An arginine stands on the helical face of a DUF1987 domain-containing protein from Bacteroidota, among other charged residues and a few hydrophobic ones. This face is the target of a 124-residue nanobody. All structures and outcomes here are predictions from a model, and none has been checked by experiment.

Target sequence: MDDLFLKKTFNSPEVEFLADTGELSMAGRSIPEDPGEFYDRLIEWIKDYFVNPANKTVLSIKLEYINSGSSKYLLELLRIMKINHENGKQVHVKWYFEDGDESIQELGQHYEQTVQLPFEHIEYS

Starting nanobody: QVQLQESGGGLVQAGGSLRLSCATSTHIDSGYDMAWFRQAPGKEREFVAVLYGLSGITDYANSVKNRFTISRDNAKNTVYLQMNSLKPEDTAVYYCAATDSMGDRRNPDNYDNWGQGTQVTVSS

A model of the two together, with the target as the first chain:
């Protein structure tokens, strides 16, 4: 299956989902006016990817901002990861947060508690 | 507040099938997740199945996986639970639930909208 590349905009993150390696990344700001328009592409890609995934899938998330609509869709992505993890697929999450950003740090902790996936929480400066 | 009404329960022999329906009072937007729970006498309410509204994915308790199917008909504002290969241990009151909050959908405490329940009895 083809890789997914989306360029960063002011309102939406850069996306790089590499099917052969299982390296999935999002970075930037997630405040799109229509979160479904942006996130439906990612959700459908990840559903198709897990039909025949790489040996290990790592989702790396580095967000400066996220609005409430986006946060619900990101949870949906993580739930797809969770269901596949429960079915024996190897899945990990890298959650990046800037030093002092308690809001992003706490969101990552909430996601980890909600989906019960292996998370690594990575502070950067 | 969304009102939920279950129907379709009844008495069935082991190995049989039933389809439960959960009618909603109005169109439920895709931000709502819909679930089925069940409660046998003397036991806690346990998770059966969930349909996530935004993604359309489904998830099931291990005890019902491959036997039960949750689905939705948006035109009818109705969620279904198709129950096949029923066993006596499936005997319970089945509840439909809905929420748009974040949280673990297997935890009944995270749901703020519940139906009144419908009885399913599976005889041996």
């Amino acid at each position: 299956m083809d890789d997914l590349f989306l360029k960063k905009t002011f309102n939406s993150p850069e996306v790089e989902f590499l099917a052969d390696t299982g390296e999935l990344s999002m970075a930037g700001r997630s405040i799109p006016e229509d979160p479904g328009e942006f996130y439906d592409r990612l959700i459908e890609w990840i559903k198709d990817y897990f039909v025949n995934p790489a040996n290990k899938t790592v989702l790396s998330i580095k967000l400066e901002y996220i609005n409430s609509g986006s946060s619900k869709y990101l949870l949906e992505l993580l739930r797809i990861m969770k269901i596949n993890h429960e079915n024996g697929k190897q899945v990990h999450v890298k959650w990046y947060f800037e030093d002092g950003d308690e809001s992003i740090q706490e969101l990552g902790q909430h996601y980890e508690q909600t989906v019960q996936l292996p998370f690594e929480h990575i502070e950067y400066s | 507040q969304v009102q939920l009404q279950e129907s379709g329960g009844g008495l069935v022999q082991a190995g049989g099938s039933l389809r439960l329906s959960c009618a909603t009072s109005t169109h439920i937007d895709s931000g709502y997740d819909m679930a089925w729970f069940r409660q046998a006498p003397g036991k806690e309410r346990e998770f059966v199945a969930v349909l996530y509204g935004l993604s359309g994915i489904t998830d099931y308790a291990n005890s019902v996986k491959n036997r039960f199917t949750i689905s939705r008909d948006n035109a009818k504002n109705t969620v279904y639970l198709q129950m096949n290969s029923l066993k006596p241990e499936d005997t319970a009151v089945y509840y439909c639930a809905a929420t748009d909050s974040m949280g673990d959908r297997r935890n009944p405490d995270n749901y703020d909208n519940w139906g009144q329940g419908t009885q399913v009895t599976v005889s041996s």

Numbering runs sequentially along each chain, without an antibody scheme. Initially, the binder's CDR2 lies against target Lys72, Tyr73, Glu76, Arg79, Ile80 and Ile83, while CDR3 reaches Leu75 and Tyr111. Each variant makes one replacement in the binder and is compared with the incumbent, the best design so far.

## Variant 1: Gly103Phe

With Gly103Phe, the modelled interface deteriorates. The backbone of this CDR3 glycine hydrogen-bonds to target Arg79, whereas the variant cannot be placed reliably. A bulky ring may crowd the loop or restrict its shape.

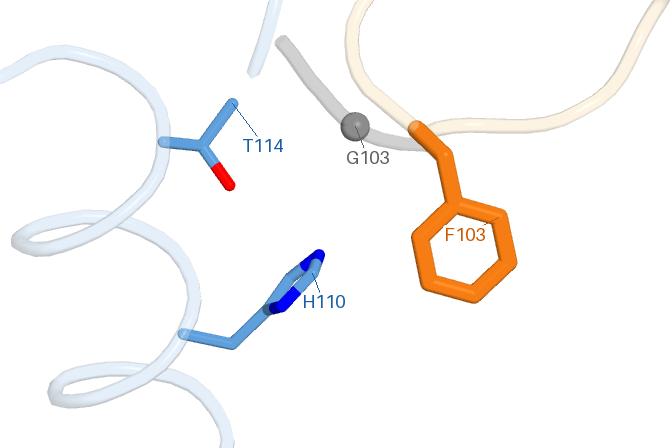
Gly103Phe near target His110 and Thr114, with the old side chain gray, the new one orange and target residues blue. Throughout, dashed lines are the polar contacts of just the one model drawn; only those that persist from model to model count as bonds in the text.

## Variant 2: Leu54Ile

Leu54Ile is predicted to be harmful. The CDR2 leucine rests against target Lys72, Tyr73 and Glu76; with isoleucine, the pose becomes uncertain. Both are hydrophobic and equal in size, so branching nearer the backbone probably spoils the fit.

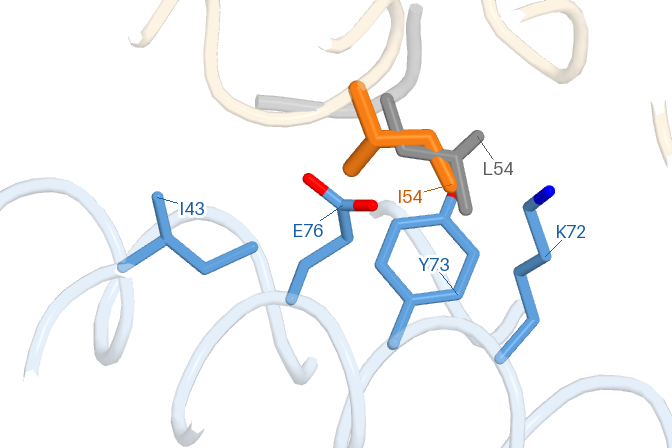
Leu54Ile beside target Ile43, Lys72, Tyr73 and Glu76.

## Variant 3: Tyr52Phe

Tyr52Phe is computed to be neutral. Either ring in CDR2 lies against target Arg79, suggesting that the hydroxyl is dispensable. Binder Met102 also gains contact with target His110, but the incumbent stays.

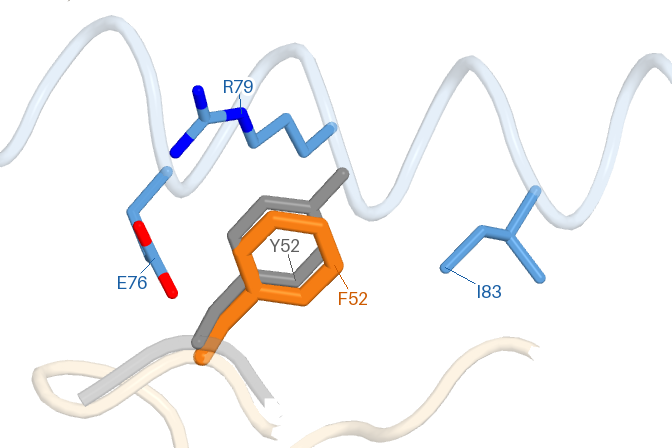
Tyr52Phe with target Glu76, Arg79 and Ile83.

## Variant 4: Asp100Asn

Asp100Asn is computed to be unfavorable. This CDR3 aspartate hydrogen-bonds to target Lys72 through its backbone, and the variant has no dependable pose. Asparagine keeps roughly the same shape, so the lost negative charge may matter.

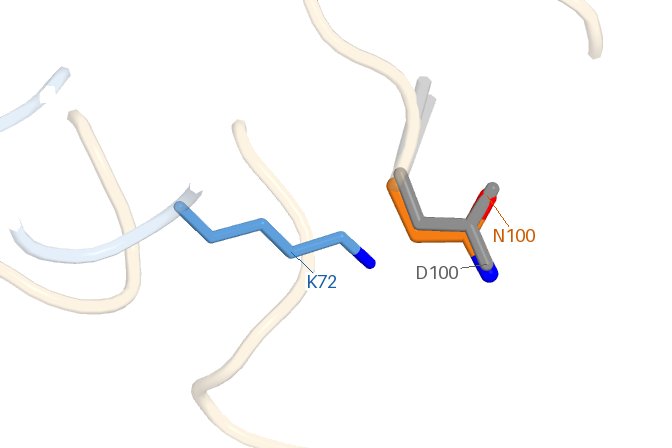
Asp100Asn overlaid on the earlier pose, near target Lys72.

## Variant 5: Ser55Gly

The modelled interface deteriorates sharply with Ser55Gly. In CDR2, the serine's backbone hydrogen-bonds to target Lys47 and Glu76, and its side chain both touches and hydrogen-bonds to Glu76. Glycine removes the hydroxyl and adds flexibility, either of which could explain why no clear pose remains.

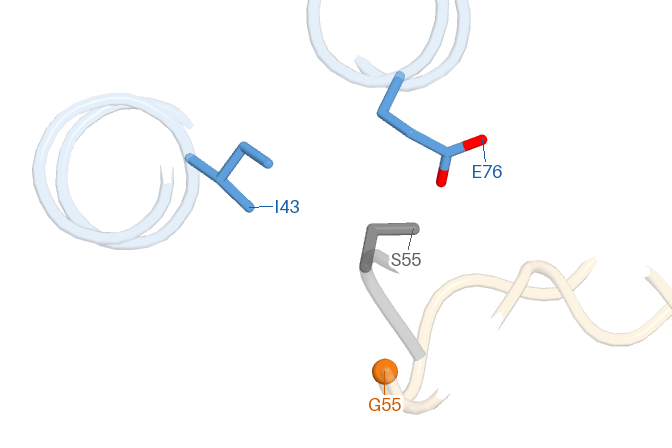
Ser55Gly set on the earlier pose, with target Ile43 and Glu76.

## Variant 6: Ser30Arg

With Ser30Arg, the modelled interface improves. The CDR1 serine has no lasting contact with the target, but the long, positive arginine reaches target Asp40 and forms a salt bridge. This added charge pair is the likely benefit, and the variant becomes the incumbent.

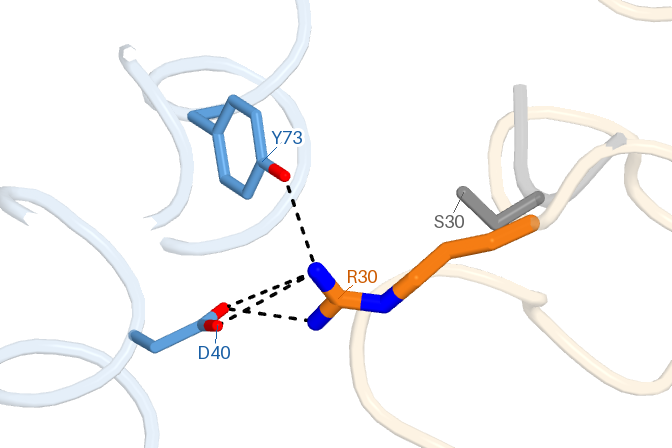
Ser30Arg near target Asp40 and Tyr73.

## Variant 7: Asp100Ser

Asp100Ser is predicted to be very harmful. The aspartate only grazes target Lys72 in the incumbent, yet serine leaves the binder without a reliable placement. So faint a contact does not explain the loss.

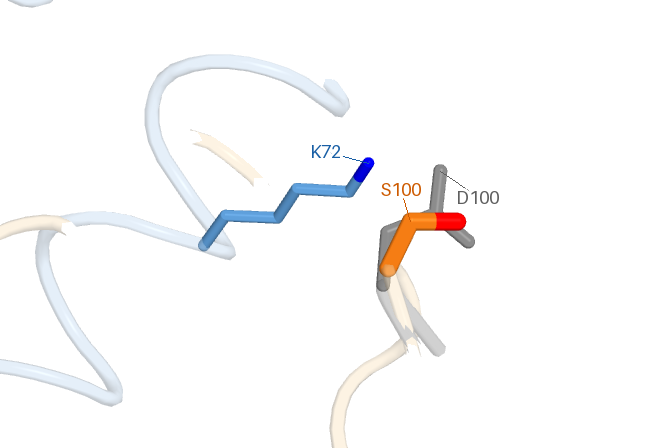
Asp100Ser superimposed on the earlier pose, beside target Lys72.

## Variant 8: Met102Glu

Met102Glu is computed to be favorable. Methionine in CDR3 lies against target Leu75 and Tyr111. Glutamate gives up Tyr111, keeps Leu75 and adds a hydrogen bond to target His110. The spot seems to suit a flexible carbon stem with a polar tip, and the replacement joins Arg30 in the incumbent.

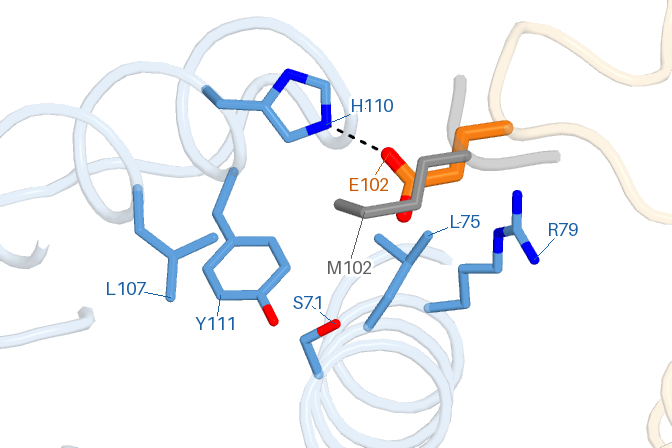
Met102Glu among target Ser71, Leu75, Arg79, Leu107, His110 and Tyr111.

## Variant 9: Tyr52Ile

Tyr52Ile makes the modelled interface deteriorate severely. The tyrosine now covers target Arg79 and Ile83, while isoleucine yields no trustworthy pose. Since phenylalanine is tolerated, the position probably needs a flat aromatic ring, a good partner for arginine's planar, charged end.

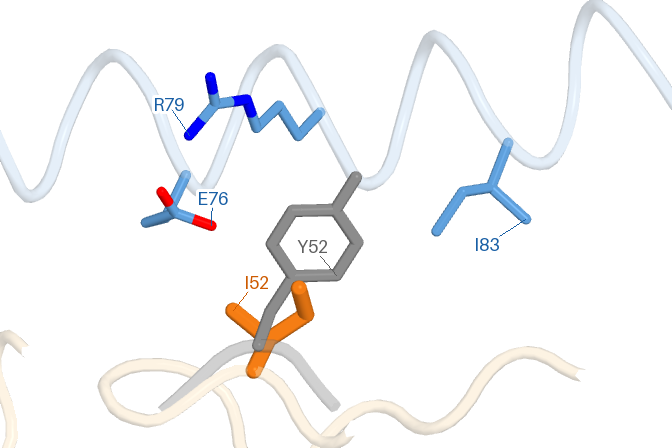
Tyr52Ile with target Glu76, Arg79 and Ile83.

## Variant 10: Arg105Tyr

Arg105Tyr is computed to be strongly unfavorable. The CDR3 arginine sits close to the like charge of target Arg79. Tyrosine removes that pairing and just brushes target Glu86, while binder Tyr52 gains contact with target Glu76. These contacts do not account for the decline, though the rigid ring may fit poorly.

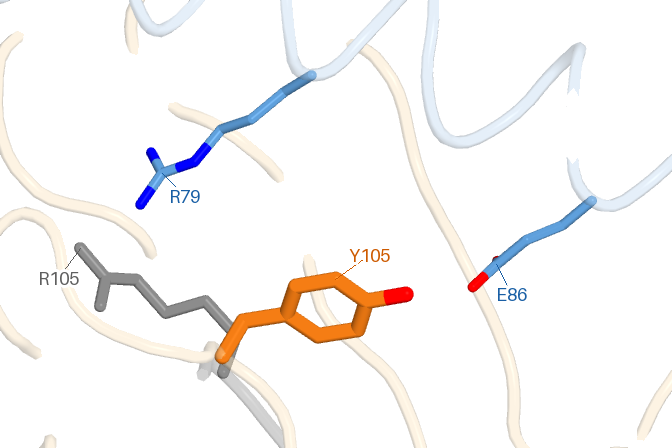
Arg105Tyr near target Arg79 and Glu86.

## Variant 11: Glu102His

A large deterioration of the modelled interface follows Glu102His. Glutamate lies against target Leu75 and hydrogen-bonds to His110, but the histidine variant's pose is uncertain. A shorter, stiffer side chain may be unable to lie along Leu75 as glutamate and methionine do.

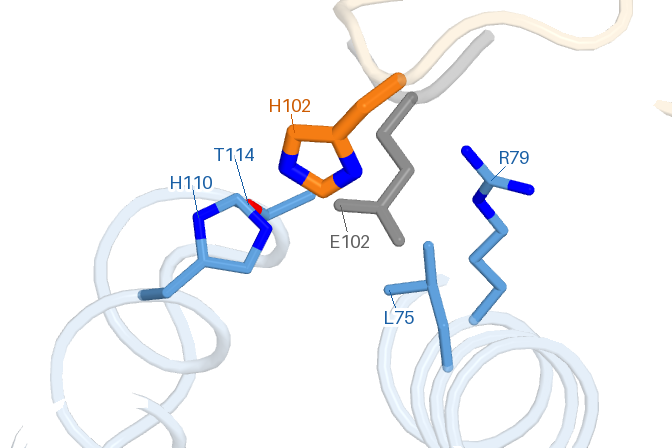
Glu102His overlaid on the earlier pose, with target Leu75, Arg79, His110 and Thr114.

## Variant 12: Asp100Trp

For Asp100Trp, the prediction is one of severe harm. The incumbent shows the backbone hydrogen bond to target Lys72, and the variant cannot be positioned with confidence. Asparagine, serine and tryptophan differ widely in size but all lack charge, so aspartate may help by attracting the lysine or by organizing CDR3.

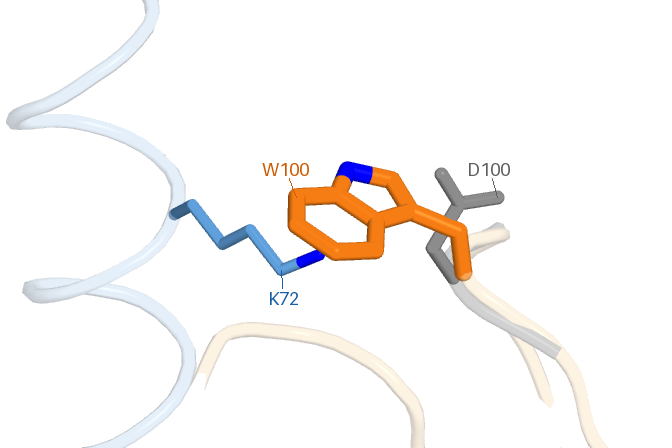
Asp100Trp placed on the earlier pose, near target Lys72.

## Variant 13: Arg105Met

Arg105Met is predicted to be helpful, and is carried forward. Methionine touches target Arg79 only lightly and removes the neighboring positive charge. Elsewhere, binder Asp33 gains a salt bridge to target Lys72, and the backbone of binder Ser101 hydrogen-bonds to the same lysine. Binder Glu102 trades its side-chain hydrogen bond to target His110 for one to Ser71.

Relief of repulsion cannot be the whole explanation, because tyrosine also removes the charge. Methionine's slim, flexible shape probably matters too.

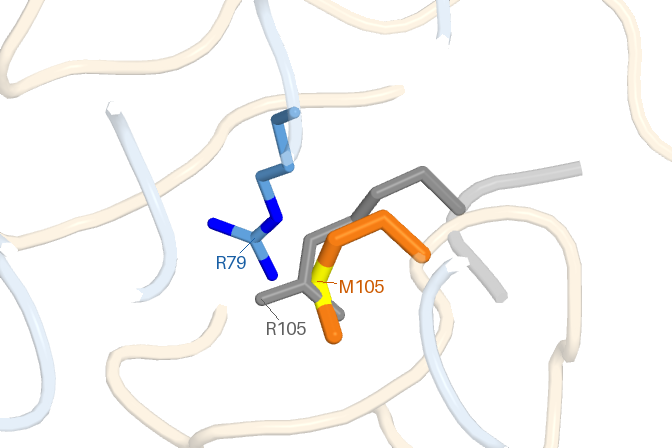
Arg105Met beside target Arg79.

## Variant 14: Arg30Ser

Under Arg30Ser, the modelled interface deteriorates. Restoring serine loses the salt bridge to target Asp40, along with a backbone hydrogen bond from binder Gly31 to target Lys72. A new bond from binder Glu102 to that lysine's backbone apparently does not compensate, so Arg30 stays.

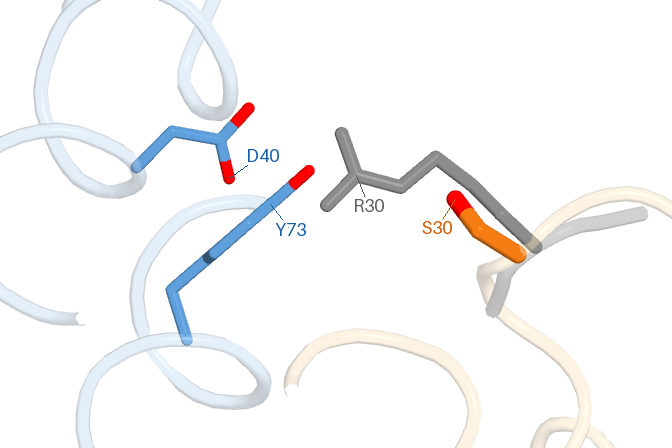
Arg30Ser near target Asp40 and Tyr73.

## Variant 15: Ile57Val

Ile57Val is predicted to be harmless, though no improvement. The CDR2 isoleucine contacts target Lys47, Ile80 and Ile83, and the shorter valine keeps only Lys47. The lost hydrophobic packing seems to contribute little, and the incumbent remains.

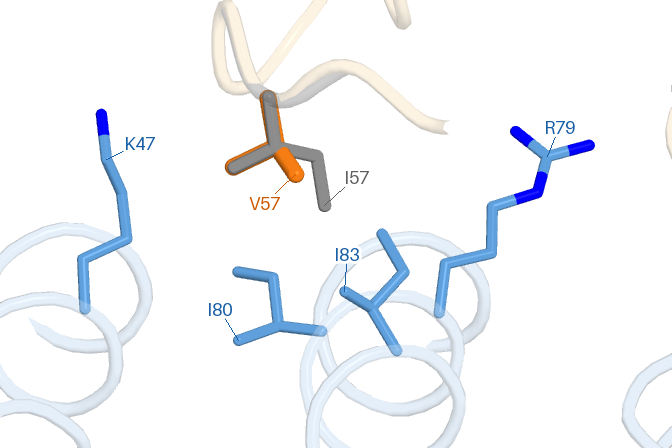
Ile57Val with target Lys47, Arg79, Ile80 and Ile83.

## Variant 16: Asp104Asn

Asp104Asn leaves the modelled interface about as good as before and is not adopted. The CDR3 aspartate skims target Lys82 and Thr114, and asparagine only Thr114. Binder Arg106 also no longer lies near the like charge of Lys82. This position appears peripheral.

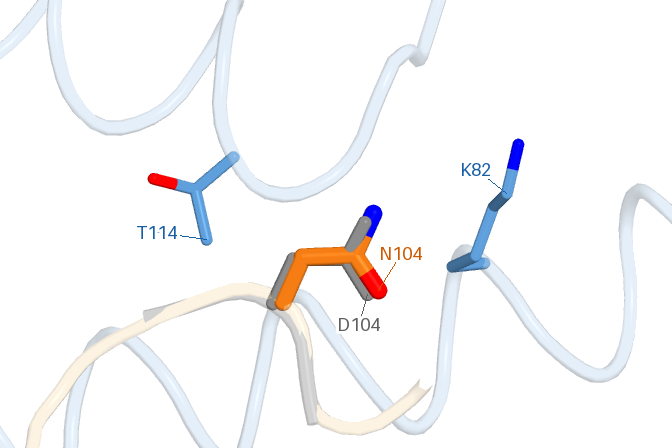
Asp104Asn near target Lys82 and Thr114.

## The resulting design

The best design is variant 13, which carries Ser30Arg + Met102Glu + Arg105Met. Its interface is confidently modelled and is computed to be far more favorable than the starting one.

Final nanobody: QVQLQESGGGLVQAGGSLRLSCATSTHIDRGYDMAWFRQAPGKEREFVAVLYGLSGITDYANSVKNRFTISRDNAKNTVYLQMNSLKPEDTAVYYCAATDSEGDMRNPDNYDNWGQGTQVTVSS

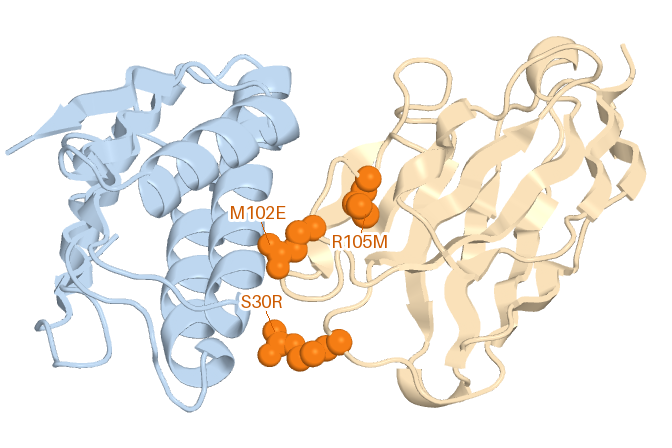
The final complex, with the target pale blue, the binder pale orange and the changed side chains as orange spheres.

## What the target wants

The predictions favor a binder that engages target Lys72, Glu76 and Arg79. In CDR2, that means an aromatic ring at position 52 against Arg79, leucine at 54 against Lys72, Tyr73 and Glu76, and serine at 55 bonding to Glu76. In CDR1, arginine at 30 pairs with target Asp40. Binder Asp33 bridges to Lys72 and Arg79, although it is never varied.

In CDR3, the models prefer aspartate at 100, glutamate at 102 beside target Ser71, Leu75 and His110, glycine at 103, and a flexible, neutral methionine at 105. Positions 57 and 104 tolerate the conservative replacements tried.

The predictions argue against isoleucine at binder positions 52 or 54, glycine at 55, loss of the charge at 30 or 100, and rings at 102, 103 or 105.